# An antibody on the helical face of HPr

The surface covered by this binder was mostly helix, with a stretch of strand and a few loop residues at its edges. It belonged to the phosphocarrier protein HPr from Neisseria meningitidis serogroup A, and the binder was an antibody Fv. Every structure and every statement about binding here came from computational prediction, not measurement.

The target: MLKQSIEIINKLGLHARASNKFTQTASQFKSEVWVTKNDSRVNGKSIMGLMMLAAAKGTVIELETDGADEAEAMRALTDLINGYFGEGE

The starting binder: VH: QVQLVQSGAEVKKPGASVKVSCKGSGYTFNRHSIHWVRQAPGQRLEWIGEILVRNRLEYYNQKFKGRVTLTVDISASTAYMELSSLRSEDTAVYYCARGVISFGGDYYIDVWGQGTLVTVSS VL: DVVMTQSPLSLPVTPGEPASISCRSSQSLQNSLGNTYLNWYLQKPGQSPQLLIYGVSNRFSGVPDRFSGSGSGTDFTLKISRVEAEDVGVYYCMQETYTSKTFGQGTKVEIK

In silico complex, binder last:
């Protein structure tokens, strides 16, 4: 199991499109993916779960990946976040 | 224009440390990563590590684990690589380079610094 | 670490002739998302490396169309359809599929 704290940096945060990209990326991996904001821990493969977090720009979340491909999953998700979810801002 | 400008050449003795700086200009420094790559005389390029500037996430080649530290000063648009416990085989040109994660999800290095020669000799 | 093996290591060419450089990885460069991050760089004499091809086959901005990349899995090729004098230097393949990045040994292209 891997854990990584990371700041949400895109202008709109984890809104519908970004949450969809997150779940699409996470779902390509066999590892479990969990996202925590404060005390709320949600399934990273659930778009409903991610949208409930309402993580805005500047929010620090904790990513968890657990499984045979956990390292690849963690890197892909952190790169997606640092790439602004493919948004220009 | 996008530029990476590195600190000047260094001569060190075995066992010392070296800290190379890399100043970025012409782009938003914290929107990209910085890779560090070295090239010993007549040898291949060797990846040292990467720092994702905005979140300060660091990734290291395991060969250098424990001897390399990557840092950034975002306000100065400058990245640093510190290599400790130098050996003669660490003699190389050290490059910084800008990493890109494109909208299409592509990964590449597009801009390289001019290189910094580090010579380690007794 | 993924080992990248280039062939040939030295490639003397006559201007106007084609050139082909092979790059083989010790394991598949296709990740679990189906993406392959195999890039090609040119280091001209006395210069820093420059990007030619990213993602196997995509030419970087400003790179002439005489350069093309192809391949999949573990086997990749860079082709220069008609070598020019400015194409001399050392060509490197690089994988970014895995967190620990690796380069091939380099292929030195020079005019004979």
């Amino acid at each position: 199991m891997l854990k990584q704290s990371i700041e949400i940096i895109n202008k709109l945060g984890l809104h519908a499109r970004a949450s969809n990209k997150f779940t699409q990326t996470a779902s390509q991996f066999k590892s479990e993916v969990w996202v925590t904001k404060n005390d709320s821990r949600v399934n990273g493969k659930s778009i409903m779960g991610l949208m409930m977090l309402a993580a805005a720009k500047g929010t620090v979340i904790e990513l968890e990946t657990d499984g045979a491909d956990e390292a690849e999953a963690m890197r892909a998700l952190t790169d997606l976040i640092n790439g602004y979810f493919g948004e220009g801002e | 224009q996008v530029q990476l400008v590195q600190s000047g050449a260094e001569v060190k003795k075995p066992g010392a440390s070296v800290k190379v700086s890399c100043k970025g200009s012409g782009y938003t420094f914290n929107r990209h990563s910085i890779h560090w790559v070295r090239q010993a005389p007549g040898q291949r390029l060797e990846w040292i590590g990467e720092i994702l500037v905005r979140n300060r996430l660091e990734y290291y080649n395991q060969k250098f684990k424990g001897r390399v530290t990557l840092t950034v000063d975002i306000s100065a648009s400058t990245a640093y690589m510190e290599l400790s416990s130098l050996r003669s085989e660490d003699t190389a040109v050290y490059y910084c380079a800008r990493g890109v994660i494109s909208f299409g999800g592509d990964y590449y290095i597009d801009v390289w610094g001019q290189g910094t020669l580090v010579t380690v000799s007794s | 670490d993924v080992v990248m093996t280039q062939s040939p290591l030295s490639l003397p060419v006559t201007p106007g002739e084609p050139a082909s450089i092979s790059c083989r990885s010790s394991q598949s460069l296709q990740n679990s998302l189906g993406n392959t991050y195999l890039n090609w760089y040119l280091q001209k004499p006395g210069q820093s490396p420059q990007l030619l091809i990213y993602g196997v086959s995509n030419r970087f901005s400003g790179v002439p169309d005489r350069f093309s990349g192809s391949g999949s899995g573990t086997d990749f090729t860079l082709k220069i359809s008609r070598v020019e004098a400015e194409d001399v230097g050392v060509y490197y393949c690089m994988q970014e599929t895995y967190t620990s990045k690796t380069f091939g040994q380099g292929t030195k292209v020079e005019i004979k």

I'll mark binder residues HC for heavy chain and LC for light chain, numbered sequentially along each chain and not by an antibody scheme.

In the starting model, HC Glu50 formed a salt bridge with target Arg75, HC Tyr107 hydrogen-bonded to target Asp79, and HC Asn55 did the same with target Asn82, all along one helix. To one side, LC Leu33 rested against target Thr25, Gln28 and Phe29. Each trial was built on the best design so far and compared with it.

## The heavy chain along the helix

Trial 1 made HC L57S, in CDR-H2, and with it in place the binder was predicted to underperform the starting design. The leucine had lain against target Gln4 and Thr78, spanning strand and helix. The serine variant could not be placed on the target reliably, so its contacts were unknown. Plausibly, a small polar side chain could not replace the leucine's nonpolar bulk. The leucine stayed.

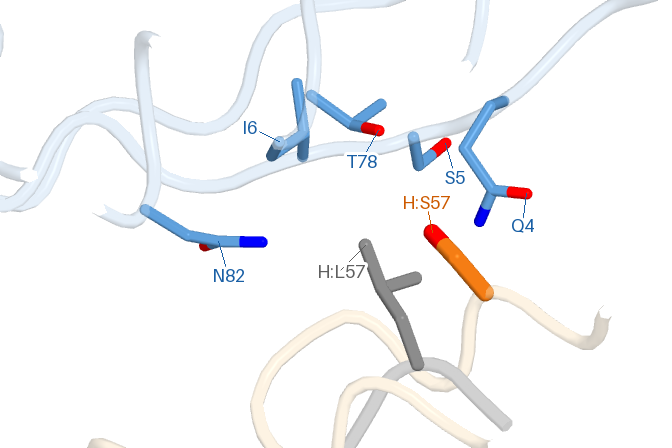
HC L57S, with the old side chain in gray, the new one in orange, and target residues including Gln4, Thr78 and Asn82 in blue. In every panel, a dashed line is a polar contact in that particular model; only those that persist from model to model count as bonds in the text.

Trial 2, HC I101T in CDR-H3, performed better against the target than the starting design in the prediction. Isoleucine had pressed against target Asp79, whereas threonine only grazed it. A smaller, polar side chain may have been a better neighbour for that carboxylate. But the whole binder also shifted: HC Leu52 moved from target Asn82 to Arg75, and HC Arg54 lost its salt bridge to target Glu7. The benefit therefore need not have been local. The substitution was carried forward.

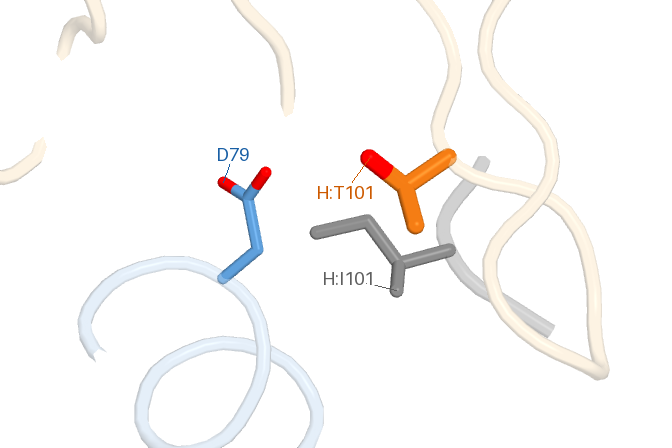
HC I101T beside target Asp79.

Trial 3 paired HC F103G with HC G105E, and predicted binding moved upward from the best design so far. In the shifted pose, the phenylalanine had held no lasting contact, while the glycine replacing it brushed target Asp79, Leu80 and Gly83. HC position 105 made no consistent contact as either glycine or glutamate. Removing an idle ring may have let CDR-H3 settle against the helix, but the two substitutions could not be credited separately. Both were kept.

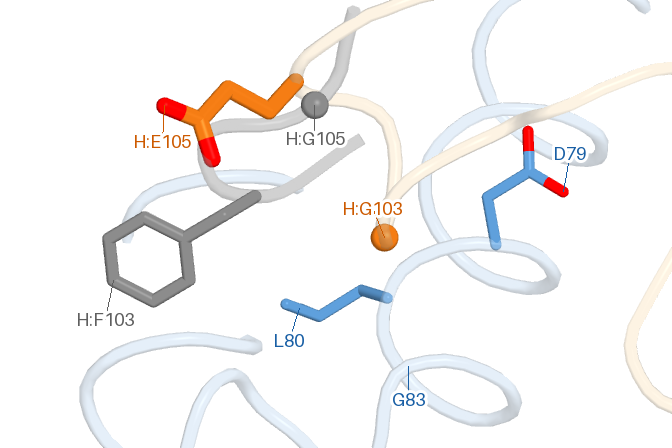
HC F103G and G105E near target Asp79, Leu80 and Gly83, with the old binder laid onto the new pose.

Trial 4 gave the HC G103W variant, which was expected to bind less tightly than the best design so far. Tryptophan lay against target Lys21, Leu80, Gly83 and Gly86, far more contact than glycine had made. Elsewhere, though, HC Tyr107 came away from target Arg75, and LC Ser32 and Leu33 came away from target Phe29, despite new light-chain contacts with target Gln28 and Glu72. I would infer that a large ring here gained its own contacts at the expense of the wider fit. Glycine stayed.

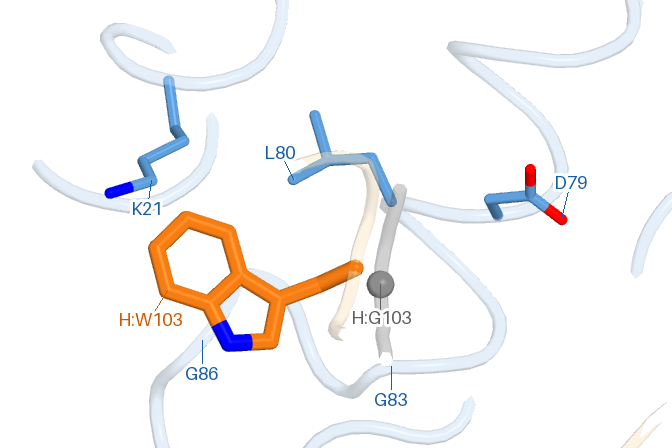
HC G103W among target Lys21, Asp79, Leu80, Gly83 and Gly86.

## CDR-L1 at target Phe29, CDR-H3 at target Asp79

In trial 5, with LC L33T in place, the modelled binder fell short of the best design so far. Leucine had covered target Thr25, Gln28 and Phe29. Threonine kept the latter two but no longer reached Thr25, and neighbouring LC Ser32 lost its hold on target Phe29. A shorter, more polar side chain probably filled this patch less well, and the substitution was dropped.

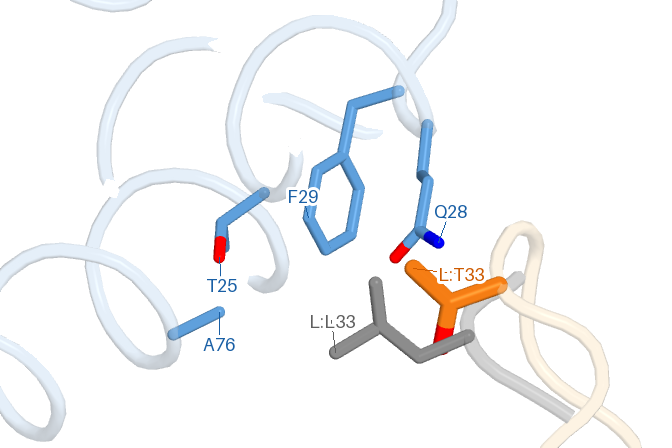
LC L33T with target Thr25, Gln28, Phe29 and Ala76.

Trial 6 combined HC T101N and LC S32A, and was computed to perform slightly better against the target than the best design so far. HC Asn101 sat against target Asp79, as the threonine by then did. LC Ala32 met target Gln28 and Phe29, just as the serine had. The contacts did not explain this small gain or say which substitution supplied it. Both went forward.

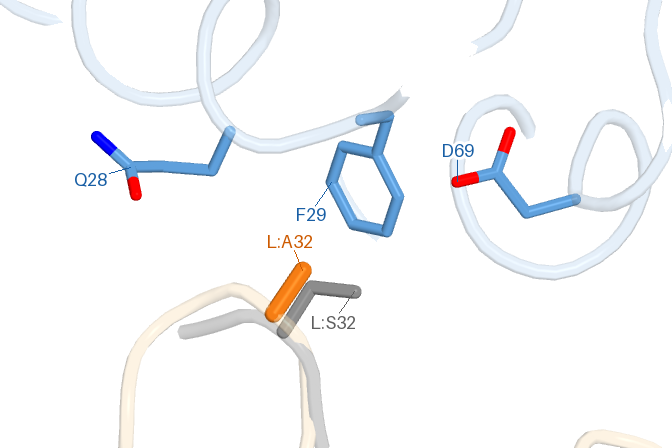
LC S32A with target Gln28, Phe29 and Asp69.

Trial 7 was LC L33Y, and the direction of predicted binding, relative to the best design so far, was downward. Tyrosine kept the leucine's partners and added hydrogen bonds, to the backbone of target Thr25 and from its own backbone to target Gln28. Next door, however, LC Ala32 lost contact with target Gln28 and Phe29. The ring may have been too bulky for the loop to lie flat, a cost the added hydrogen bonds did not seem to repay. Leucine was retained.

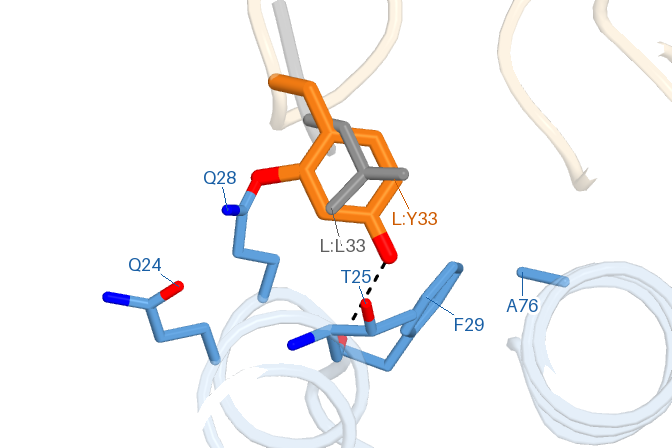
LC L33Y with target residues including Thr25, Gln28 and Phe29.

Trial 8, LC A32S with LC L33T, was predicted to bind less tightly than the best design so far. The serine gave up the alanine's contact with target Gln28 and hydrogen-bonded to target Asp69. The threonine again missed target Thr25, and across the interface HC Asn55 lost its hydrogen bond to target Asn82. This agreed with trial 5, although the serine's share was uncertain. Neither substitution was kept.

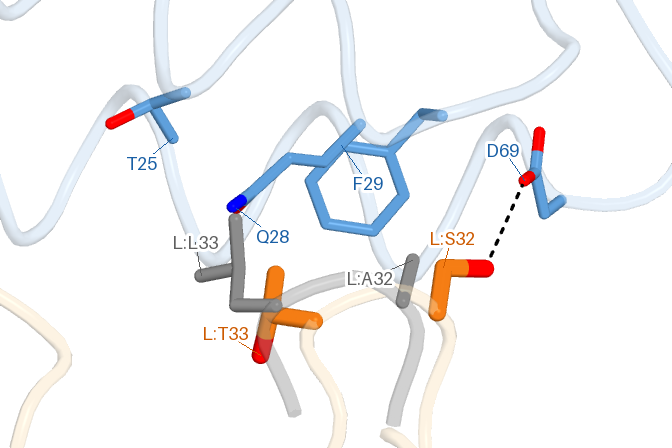
LC A32S and L33T with target Thr25, Gln28, Phe29 and Asp69.

In trial 9, with HC N101T and LC L33T in place, the binder was predicted to fall far below the best design so far. HC position 101 stayed against target Asp79. LC Thr33, however, touched only target Gln28, having lost both Thr25 and Phe29, and HC Leu52 left target Arg75. Since LC L33T had fared worse alone, its thinner packing was a likely contributor, though it need not account for the whole drop. The pair was set aside.

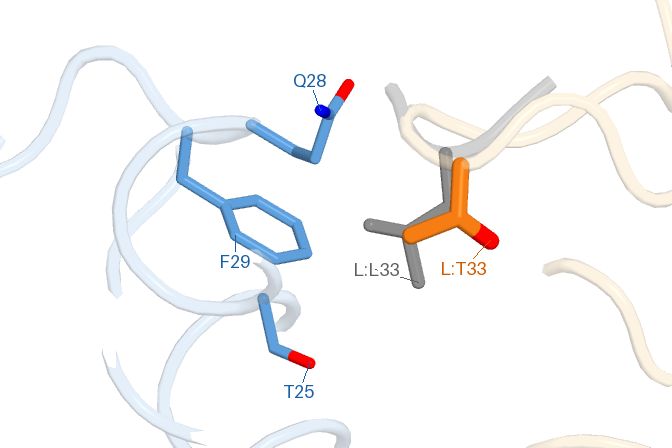
LC L33T with target Thr25, Gln28 and Phe29.

Trial 10 joined HC Y107N to LC A32L, and the modelled variant performed far worse against the target than the best design so far. HC Tyr107 had both leaned on target Asp79 and hydrogen-bonded to it, while the shorter asparagine found no stable partner. LC Leu32 kept the alanine's contacts with target Gln28 and Phe29. Losing the tyrosine's reach was the more visible explanation, but neither substitution was tested alone. Both were dropped.

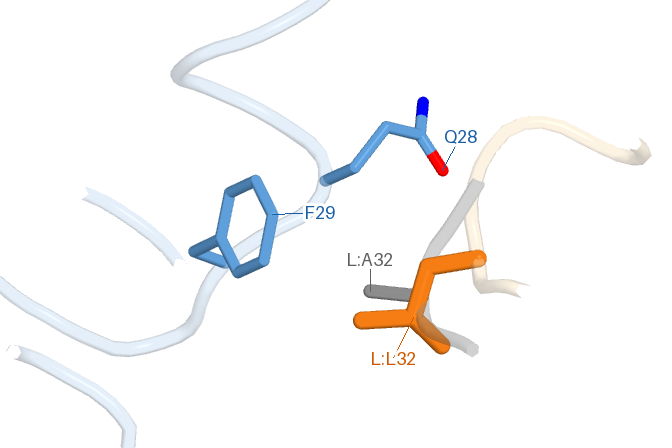
LC A32L beside target Gln28 and Phe29.

## CDR-L3 and the loops around it

Trial 11 paired HC N101T with LC T97D, and predicted binding rose above that of the best design so far. HC position 101 again kept its contact with target Asp79. LC Thr97 had only skimmed target Glu72, and the aspartate held no regular contact, so the substituted sites explained little. Around them, LC Tyr98 gained target Phe29, HC Asn55 gained target Thr78 and a backbone hydrogen bond to target Gln4, and LC Ala32 lost target Gln28. The benefit may have been indirect, through how the loops sat. Both substitutions were carried forward.

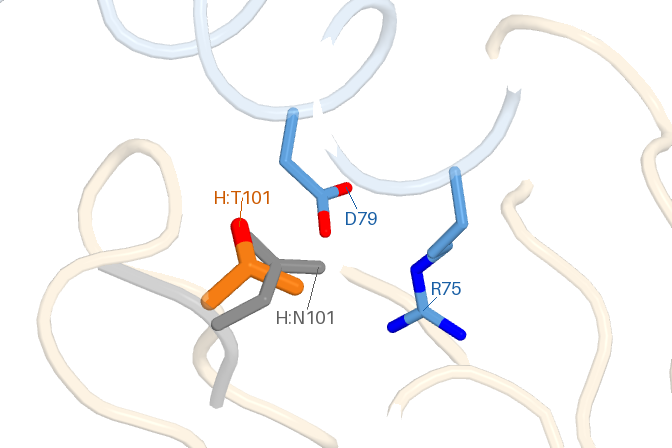
HC N101T with target Arg75 and Asp79.

Trial 12, LC A32M with LC Y98Q, was expected to bind less tightly than the best design so far. Methionine touched target Phe29, as alanine had. LC Tyr98 had spread across target Phe29, Glu72, Arg75 and Ala76, whereas glutamine held only Arg75, backbone hydrogen bond included. A broad aromatic ring probably suited this surface better than a slender amide, though the methionine may also have mattered. Neither was retained.

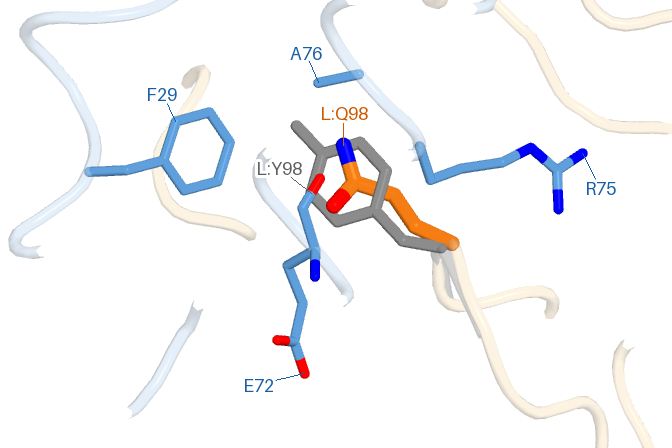
LC Y98Q with target Phe29, Glu72, Arg75 and Ala76.

In trial 13, with HC N55D and LC K101V in place, the binder was computed to trail the best design so far by a wide margin. HC Asn55 had linked target Gln4, Thr78 and Asn82. The variant took a different pose, with the aspartate against target Gly83 and hydrogen-bonded to the backbone of target Gly86. Valine removed the positive charge of LC Lys101 from beside target Arg75, which might sound helpful, but made no lasting contact itself. Aspartate lacks asparagine's side-chain hydrogen-bond donor, and that may have mattered, although either substitution could have moved the binder. Both were discarded.

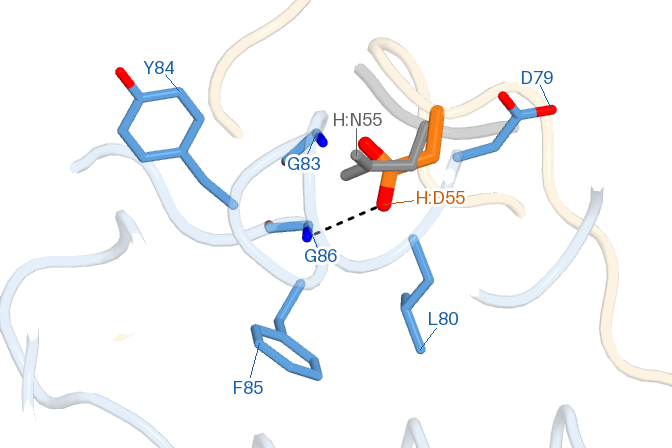
HC N55D near target residues including Gly83, Tyr84 and Gly86, with the old binder laid onto the new pose.

Trial 14 combined LC N31D and LC A32S, and was predicted to perform far worse against the target than the best design so far. LC Asn31 had lacked a steady partner, and the aspartate just reached target Gln28. The serine exchanged the alanine's packing on target Phe29 for a hydrogen bond to target Gln28, while HC Asn55 lost its backbone bond to target Gln4. Added polarity beside an aromatic residue may have been costly, but these modest changes did not fully explain so large a fall. Neither substitution was kept.

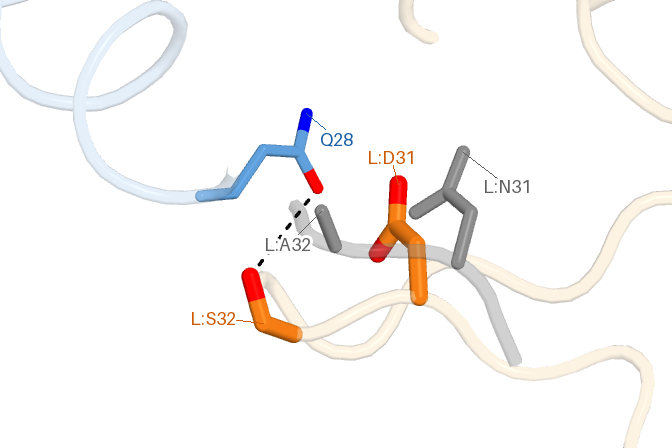
LC N31D and A32S beside target Gln28, with the old binder laid onto the new pose.

## The interface as a whole

The best design overall came from trial 11. It differed from the start by HC I101T, F103G and G105E, and LC S32A and T97D. Its predicted binding ranked far above that of the start, with moderate confidence in the modelled interface.

Its sequence: VH: QVQLVQSGAEVKKPGASVKVSCKGSGYTFNRHSIHWVRQAPGQRLEWIGEILVRNRLEYYNQKFKGRVTLTVDISASTAYMELSSLRSEDTAVYYCARGVTSGGEDYYIDVWGQGTLVTVSS VL: DVVMTQSPLSLPVTPGEPASISCRSSQSLQNALGNTYLNWYLQKPGQSPQLLIYGVSNRFSGVPDRFSGSGSGTDFTLKISRVEAEDVGVYYCMQEDYTSKTFGQGTKVEIK

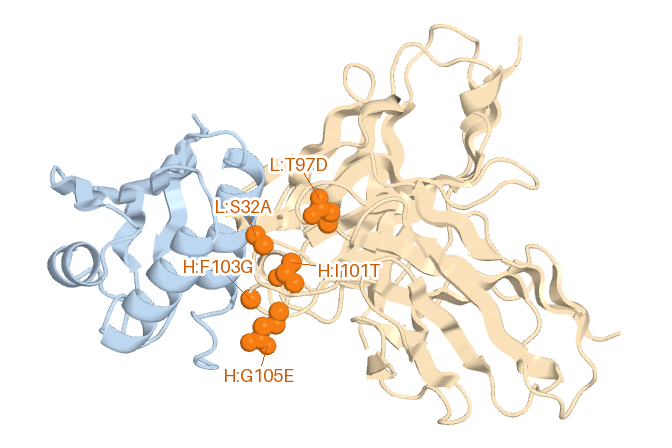
The final complex, with the target in pale blue, the binder in pale orange, and side chains that differ from the start as orange spheres.

So what did this target want? Along the main helix, the predictions favored a tyrosine at HC 107 reaching target Asp79, with a small polar residue, threonine or asparagine, at HC 101. Between helix and strand, they favored leucine at HC 57 and a neutral amide at HC 55. Target Arg75 was held by HC Glu50, Leu52 and Tyr59, none of which was varied.

On the light chain, they favored leucine at LC 33 reaching target Thr25, a small alanine at LC 32 against target Phe29, and a broad tyrosine at LC 98. The acidic residues at HC 105 and LC 97 belonged to the best design without making steady contact. Many of these preferences rested on paired substitutions and so remained tentative.

The clearest things to avoid, by these predictions, were serine at HC 57, a bulky ring in place of glycine at HC 103, and either a short polar or a large aromatic side chain at LC 33. Extra contacts at one position were a poor guide when other residues lost theirs.